# An antibody against a glutaredoxin's arginine loop

An arginine sat in a glycine-rich loop at the middle of this site, offering both a positive charge and a long stem to rest against. The target was a glutaredoxin domain-containing protein from an unclassified Nitrospirota bacterium, possibly just one domain of it. All structures and binding effects here were computed, and none was measured.

The target sequence: MILYSTDWCPQCKKAKAYLDSLGVSLVEYDVDADEAKRAEMLEKSKGSRGVPLIDVEGIIIRGNNQAAIKKAVEKKRNPE

The starting antibody Fv: VH: EVQLVESGGGLVKPGGSLKLSCAASGFTFSKFYMSWVRQTPEKRLEWVATIISNGKYIYYPDSVKGRFTISRDNAKNSLYLQMSSLRSEDTAMYYCARLSWFSPRPEGMSYWGQGTSVTVSS VL: EIVLTQSPALMAASPGEKVTITCSVSLSVSNALLFWYQQKSETSPKPWIYGFSKLVSGVPVRFSGSGSGTSYSLTISSMEAEDAATYYCQQEVDGRQTFGGGTKLEIK

Numbering runs sequentially along each chain. Antibody residues carry a VH or VL label, and unlabelled residues belong to the target. Each candidate was compared with the parent, the best design up to that point.

## The heavy-chain loops

The first candidate combined VH Phe102Leu and VH Arg105Lys in CDR-H3. The phenylalanine lay against Val31 and Arg38, while the arginine had no lasting contact. The pair was predicted to leave the antibody about as able to bind, and the parent stayed. The leucine settled against Trp8 instead, perhaps trading one hydrophobic contact for another, and the lysine found no partner.

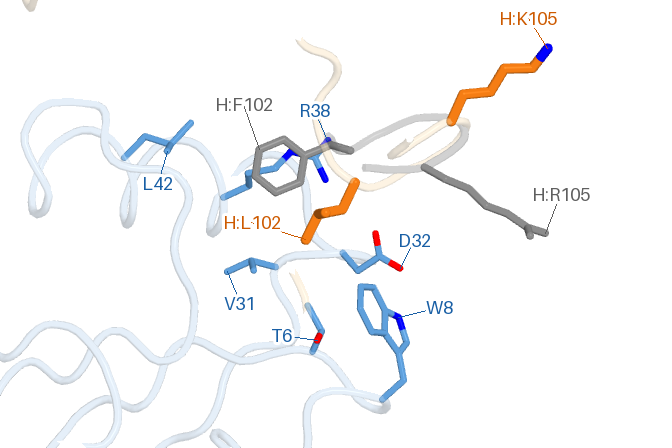
VH Phe102Leu and VH Arg105Lys near Trp8, Val31 and Arg38, with old side chains gray, new ones orange and target residues blue. In every panel, a dashed line is a polar contact in that particular model; the discussion ignores those that don't recur across predictions.

Next came VH Tyr59Asp with VL Lys54Ser. The tyrosine hydrogen-bonded to the backbone of Lys46, and the lysine grazed Trp8. Modelled binding was looser than the parent's, with no reliable placement on the target. Aspartate may be too short to make the tyrosine's bond, though either replacement could have been responsible.

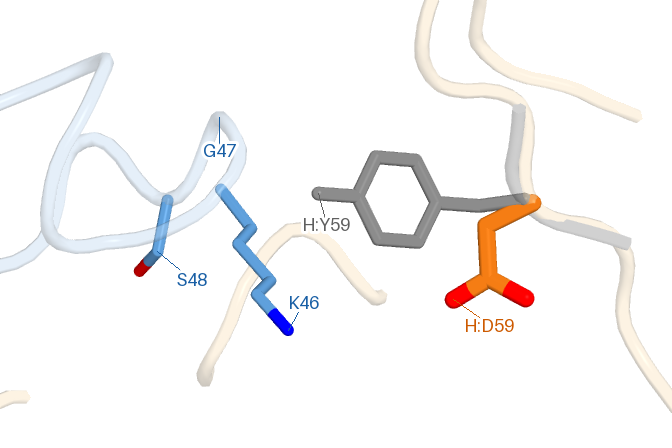
VH Tyr59Asp beside Lys46, Gly47 and Ser48.

VH Tyr57Glu and VH Phe102Gln replaced rings resting on Lys46 and on Val31 and Arg38, respectively. Predicted binding moved downward, and the complex was too uncertain to read. Polar side chains probably made poor substitutes for broad aromatic surfaces, even with a lysine near the glutamate.

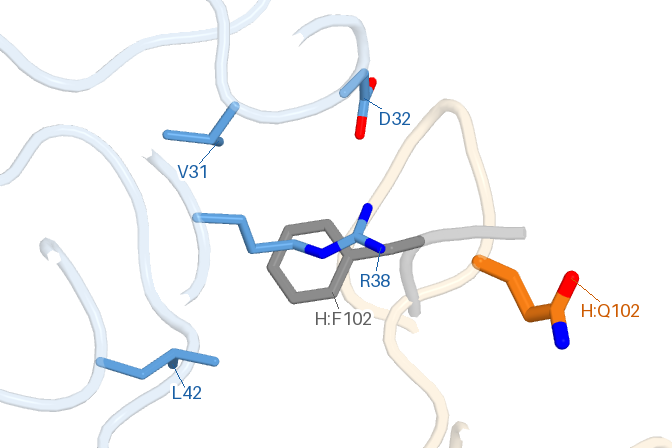
VH Phe102Gln near Val31, Asp32, Arg38 and Leu42.

VH Tyr33Val came with VL Leu33Asn. The tyrosine covered Gly47 and Arg49, the central arginine, and hydrogen-bonded to the Gly47 backbone; the leucine brushed Arg49 and Gly50. Computed binding was weaker, without a dependable pose. Valine lacks both the reach and the hydroxyl of tyrosine, a plausible cause that could not be separated from the leucine's loss.

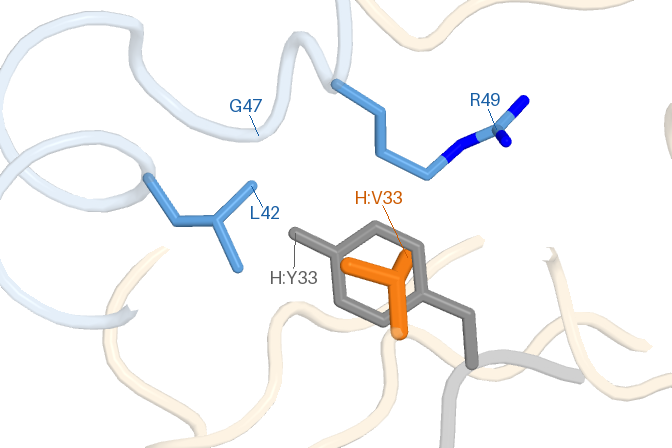
VH Tyr33Val beside Leu42, Gly47 and Arg49.

## Around Trp8 and Arg62

VH Pro106Glu and VL Asp94Asn changed a proline lying on Trp8 and an aspartate salt-bridged to Arg62. This candidate was expected to bind better and became the parent. The glutamate held no steady contact, and the asparagine only skimmed Ser48 and Arg62, so these contacts did not explain the gain.

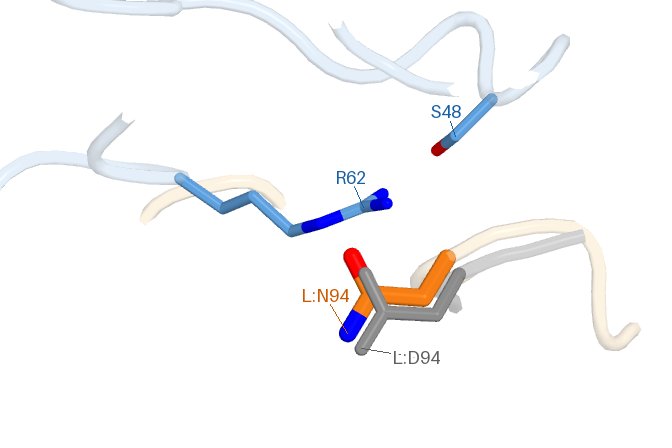
VL Asp94Asn near Ser48 and Arg62.

VH Arg105Ser was paired with VL Gly51Thr. The arginine had no regular partner, and the glycine just reached Trp8. The prediction was tighter binding, and both replacements were carried forward. The serine stayed clear of the target, while the threonine nestled against Trp8. Added surface against the indole ring may have helped, as might removing a positive charge facing an arginine-rich site.

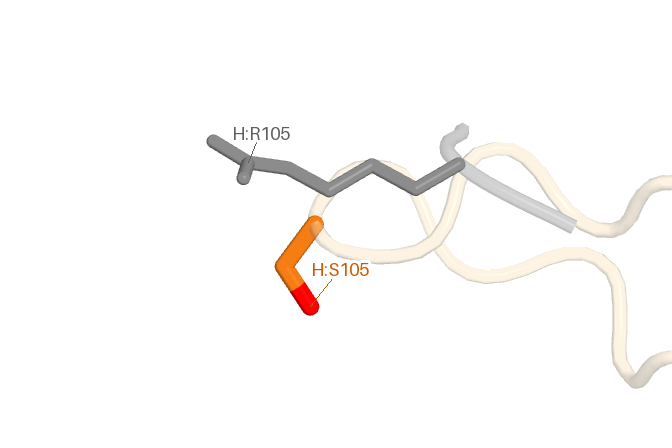
VH Arg105Ser, with the old binder laid onto the new pose and no target residue close enough to draw.

VL Phe52Tyr and VL Gly95Ala each added a little bulk, to a ring lying on Trp8 and Pro10 and to a glycine grazing Ser48. In the model, binding fell. The alanine met Ser48, but the tyrosine lost the ring's contacts. VH Phe102 gained Val51 and VL Ala32 gained Trp8, while VL Ser30 left Asn64 and VL Asn31 left Gly50. The extra atoms may have nudged the light chain out of position.

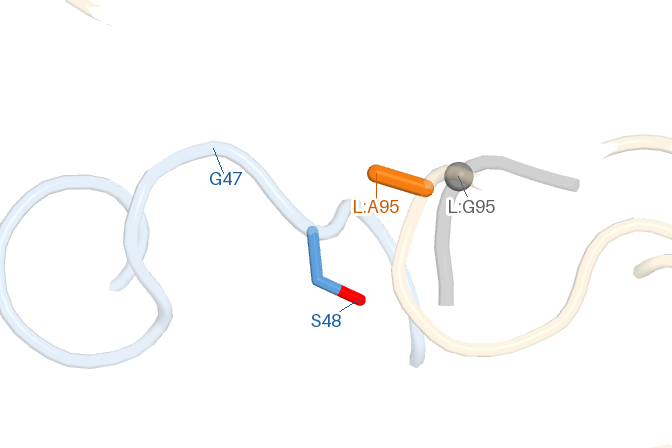
VL Gly95Ala beside Gly47 and Ser48.

## The central loop and its flanks

VH Ser100Arg came with VL Thr51Ser. VH Ser100 hydrogen-bonded to Arg49 through its backbone, and the threonine leaned on Trp8. Predicted binding was much weaker, and no trustworthy pose emerged. A bulky cation next to Arg49 could bring both crowding and repulsion, while serine lacks the threonine's methyl group.

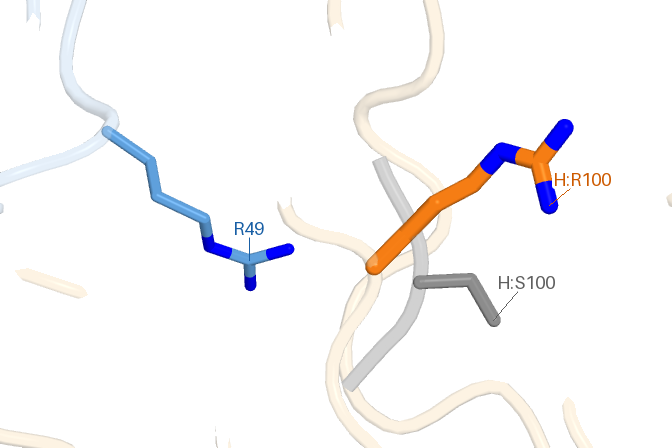
VH Ser100Arg near Arg49, with the variant laid onto the parent's pose.

VH Ile52Asn and VL Phe52Met replaced a light touch on Gly47 and the ring against Trp8 and Pro10. The antibody was predicted to be far less able to bind, and its position was unresolved. Flexible methionine may not reproduce a flat ring's fit, though the polar asparagine could also have contributed.

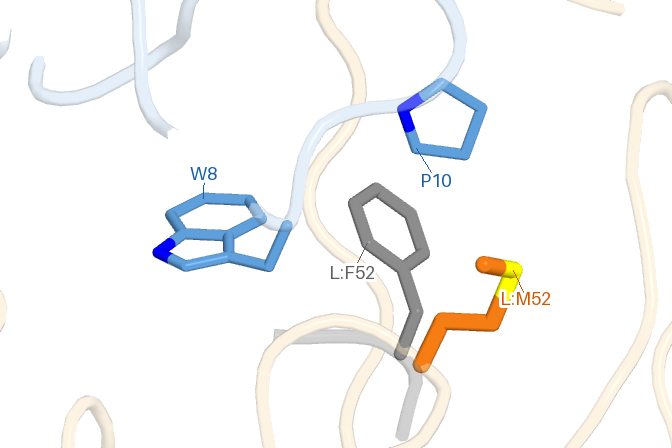
VL Phe52Met near Trp8 and Pro10, with the variant laid onto the parent's pose.

VH Tyr59Thr and VL Phe52Ile put branched side chains in place of the tyrosine bonded to Lys46 and that same phenylalanine. Binding came out looser in the model. Neither new residue kept a stable contact, probably for lack of reach. VH Trp101 also lost Val31 and its hydrogen bond to Asp32, and VL Asn31 lost Arg62, although VH Phe102 picked up Val31.

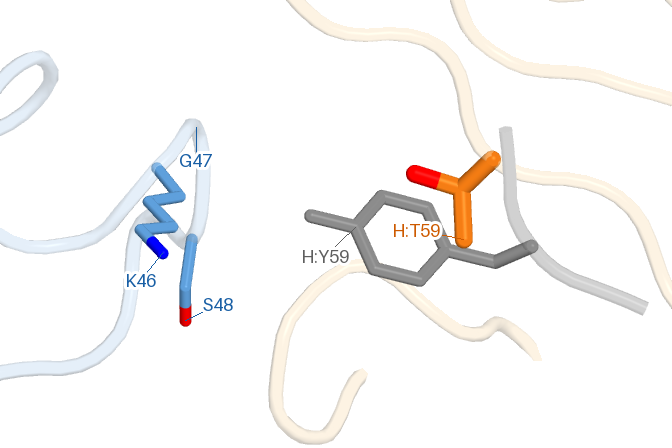
VH Tyr59Thr beside Lys46, Gly47 and Ser48.

VH Leu99Thr and VL Glu92Leu both altered partners of Arg49: the leucine lay against it and the glutamate formed a salt bridge. Predicted binding dropped sharply, leaving no credible pose. The arginine had presumably lost both hydrophobic cover and its countercharge, in unknown shares of the cost.

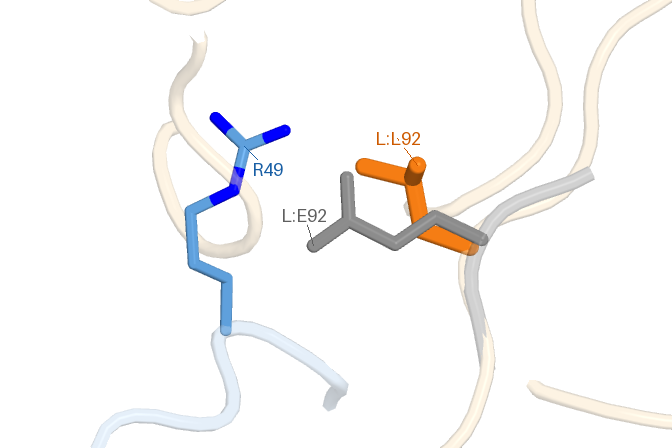
VL Glu92Leu near Arg49, with the variant laid onto the parent's pose.

## Between Trp8 and Arg49

VH Phe102Met came with VL Asn31Ser. In this parent, the phenylalanine touched Trp8 and Arg49, and the asparagine lay along Gly50, Arg62 and Gly63. Computed binding was weaker. The methionine only brushed Trp8 and Asp32 and the serine lost touch, suggesting that neither filled the space left to it.

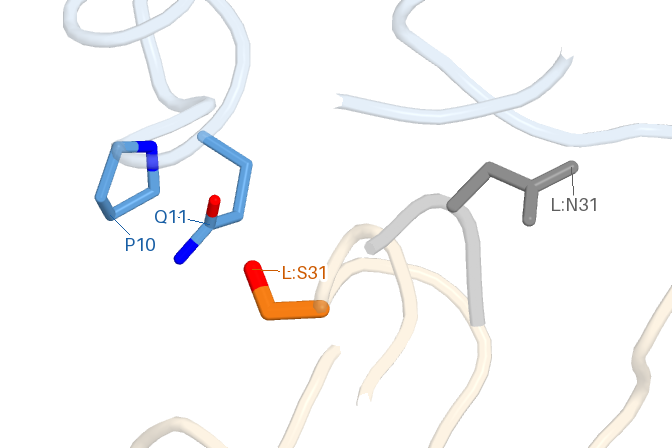
VL Asn31Ser near Pro10 and Gln11, with the old binder laid onto the new pose.

VH Pro104Ile changed a residue with no steady contact, while VL Phe52Ile again removed the ring from Trp8 and Pro10. This candidate was expected to be less able to bind. Neither isoleucine engaged the target. VH Phe102 gained Gly50 and Val51, but VL Ser30 lost its bond to Asn64, and VL Asn31 lost Arg62 and Gly63. The VL ring may have helped seat neighbouring CDR-L1.

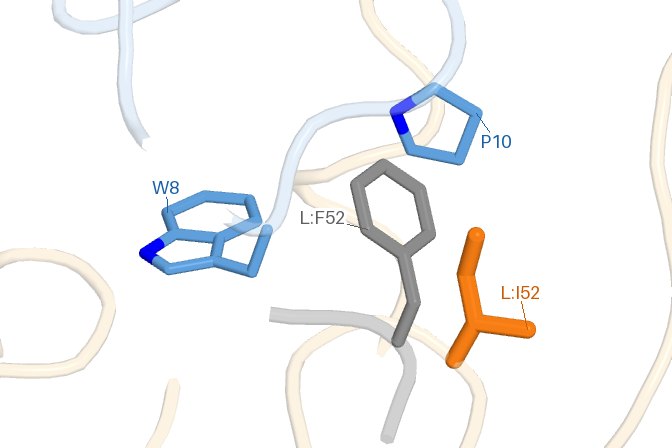
VL Phe52Ile beside Trp8 and Pro10.

VH Ser100Gly and VH Phe102Leu changed the serine whose backbone bonded to Arg49 and the ring touching Trp8 and Arg49. Modelled binding was tighter, making this the new parent. All those contacts persisted, so they offered no clear explanation. Glycine may have eased the loop's backbone geometry, but the leucine, earlier part of a neutral pair, might also have suited the newer pose.

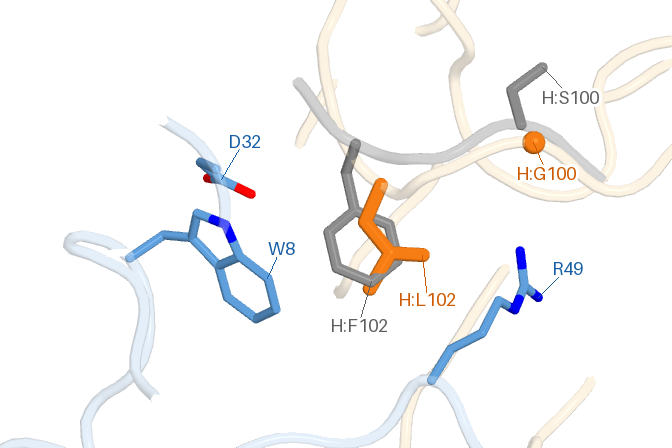
VH Ser100Gly and VH Phe102Leu near Trp8, Asp32 and Arg49.

VH Tyr33Phe removed the hydroxyl from the ring that covered Gly47 and Arg49 and bonded to the Gly47 backbone. With it came VL Gly95Ala, at the glycine skimming Ser48. Predicted binding moved down. The phenylalanine kept the packing and added Leu42 but lost the hydrogen bond, and the alanine grazed Gly47 and Ser48. VL Asn31 left Arg62, and VL Ser30 left Asn64, as it had in the other candidate with this alanine. Either the missing bond or the added methyl could have been the cause.

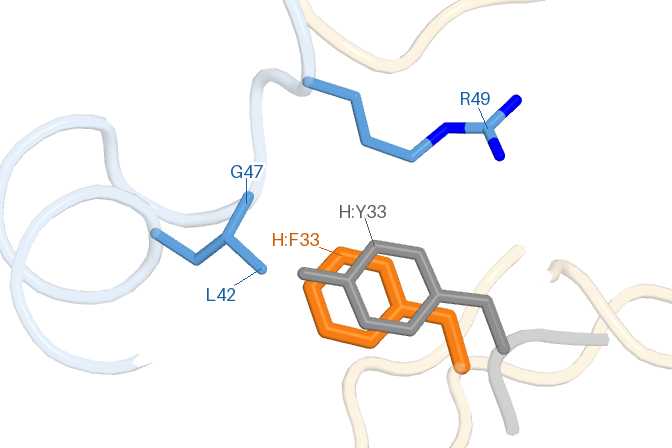
VH Tyr33Phe beside Leu42, Gly47 and Arg49.

## The whole interface

The best design carried VH Ser100Gly, Phe102Leu, Arg105Ser and Pro106Glu, with VL Gly51Thr and Asp94Asn. It was predicted to bind far better than the start, with moderate confidence in its interface.

Its sequence: VH: EVQLVESGGGLVKPGGSLKLSCAASGFTFSKFYMSWVRQTPEKRLEWVATIISNGKYIYYPDSVKGRFTISRDNAKNSLYLQMSSLRSEDTAMYYCARLGWLSPSEEGMSYWGQGTSVTVSS VL: EIVLTQSPALMAASPGEKVTITCSVSLSVSNALLFWYQQKSETSPKPWIYTFSKLVSGVPVRFSGSGSGTSYSLTISSMEAEDAATYYCQQEVNGRQTFGGGTKLEIK

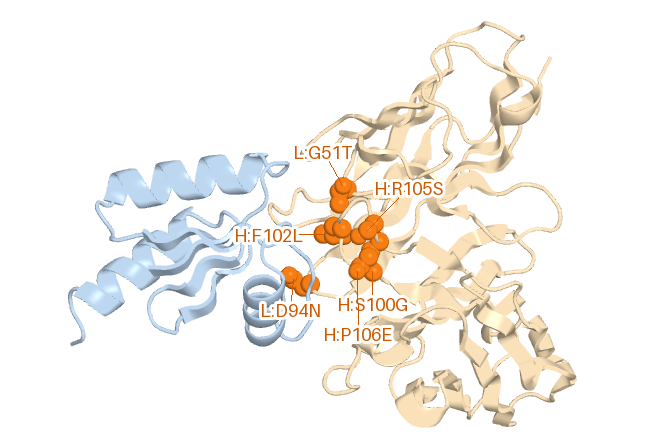
The final complex, with the target pale blue, the binder pale orange and side chains that differ from the start as orange spheres.

Because replacements came in pairs, preferences at single positions remain inferences. The predictions favored enclosing Arg49 with an acid at VL Glu92, nonpolar surface from VH Leu99, Trp101 and Leu102, and a backbone bond from small VH Gly100. Along the same target loop, they favored tyrosines at VH 33, 57 and 59, for packing and for hydrogen bonds to the Lys46 and Gly47 backbone. VH Lys56 paired with Glu43.

Trp8 was best served by VL Leu33, Thr51, Phe52 and Lys54, together with VH Leu102. The stretch from Arg62 to Asn64 suited neutral polar partners, VL Ser30, Asn31 and Asn94, so Arg62 did not appear to need a salt bridge. The predictions argued against shortening those tyrosines, replacing VL Phe52, enlarging VL Gly95, and either crowding Arg49 with positive charge or taking away its acid.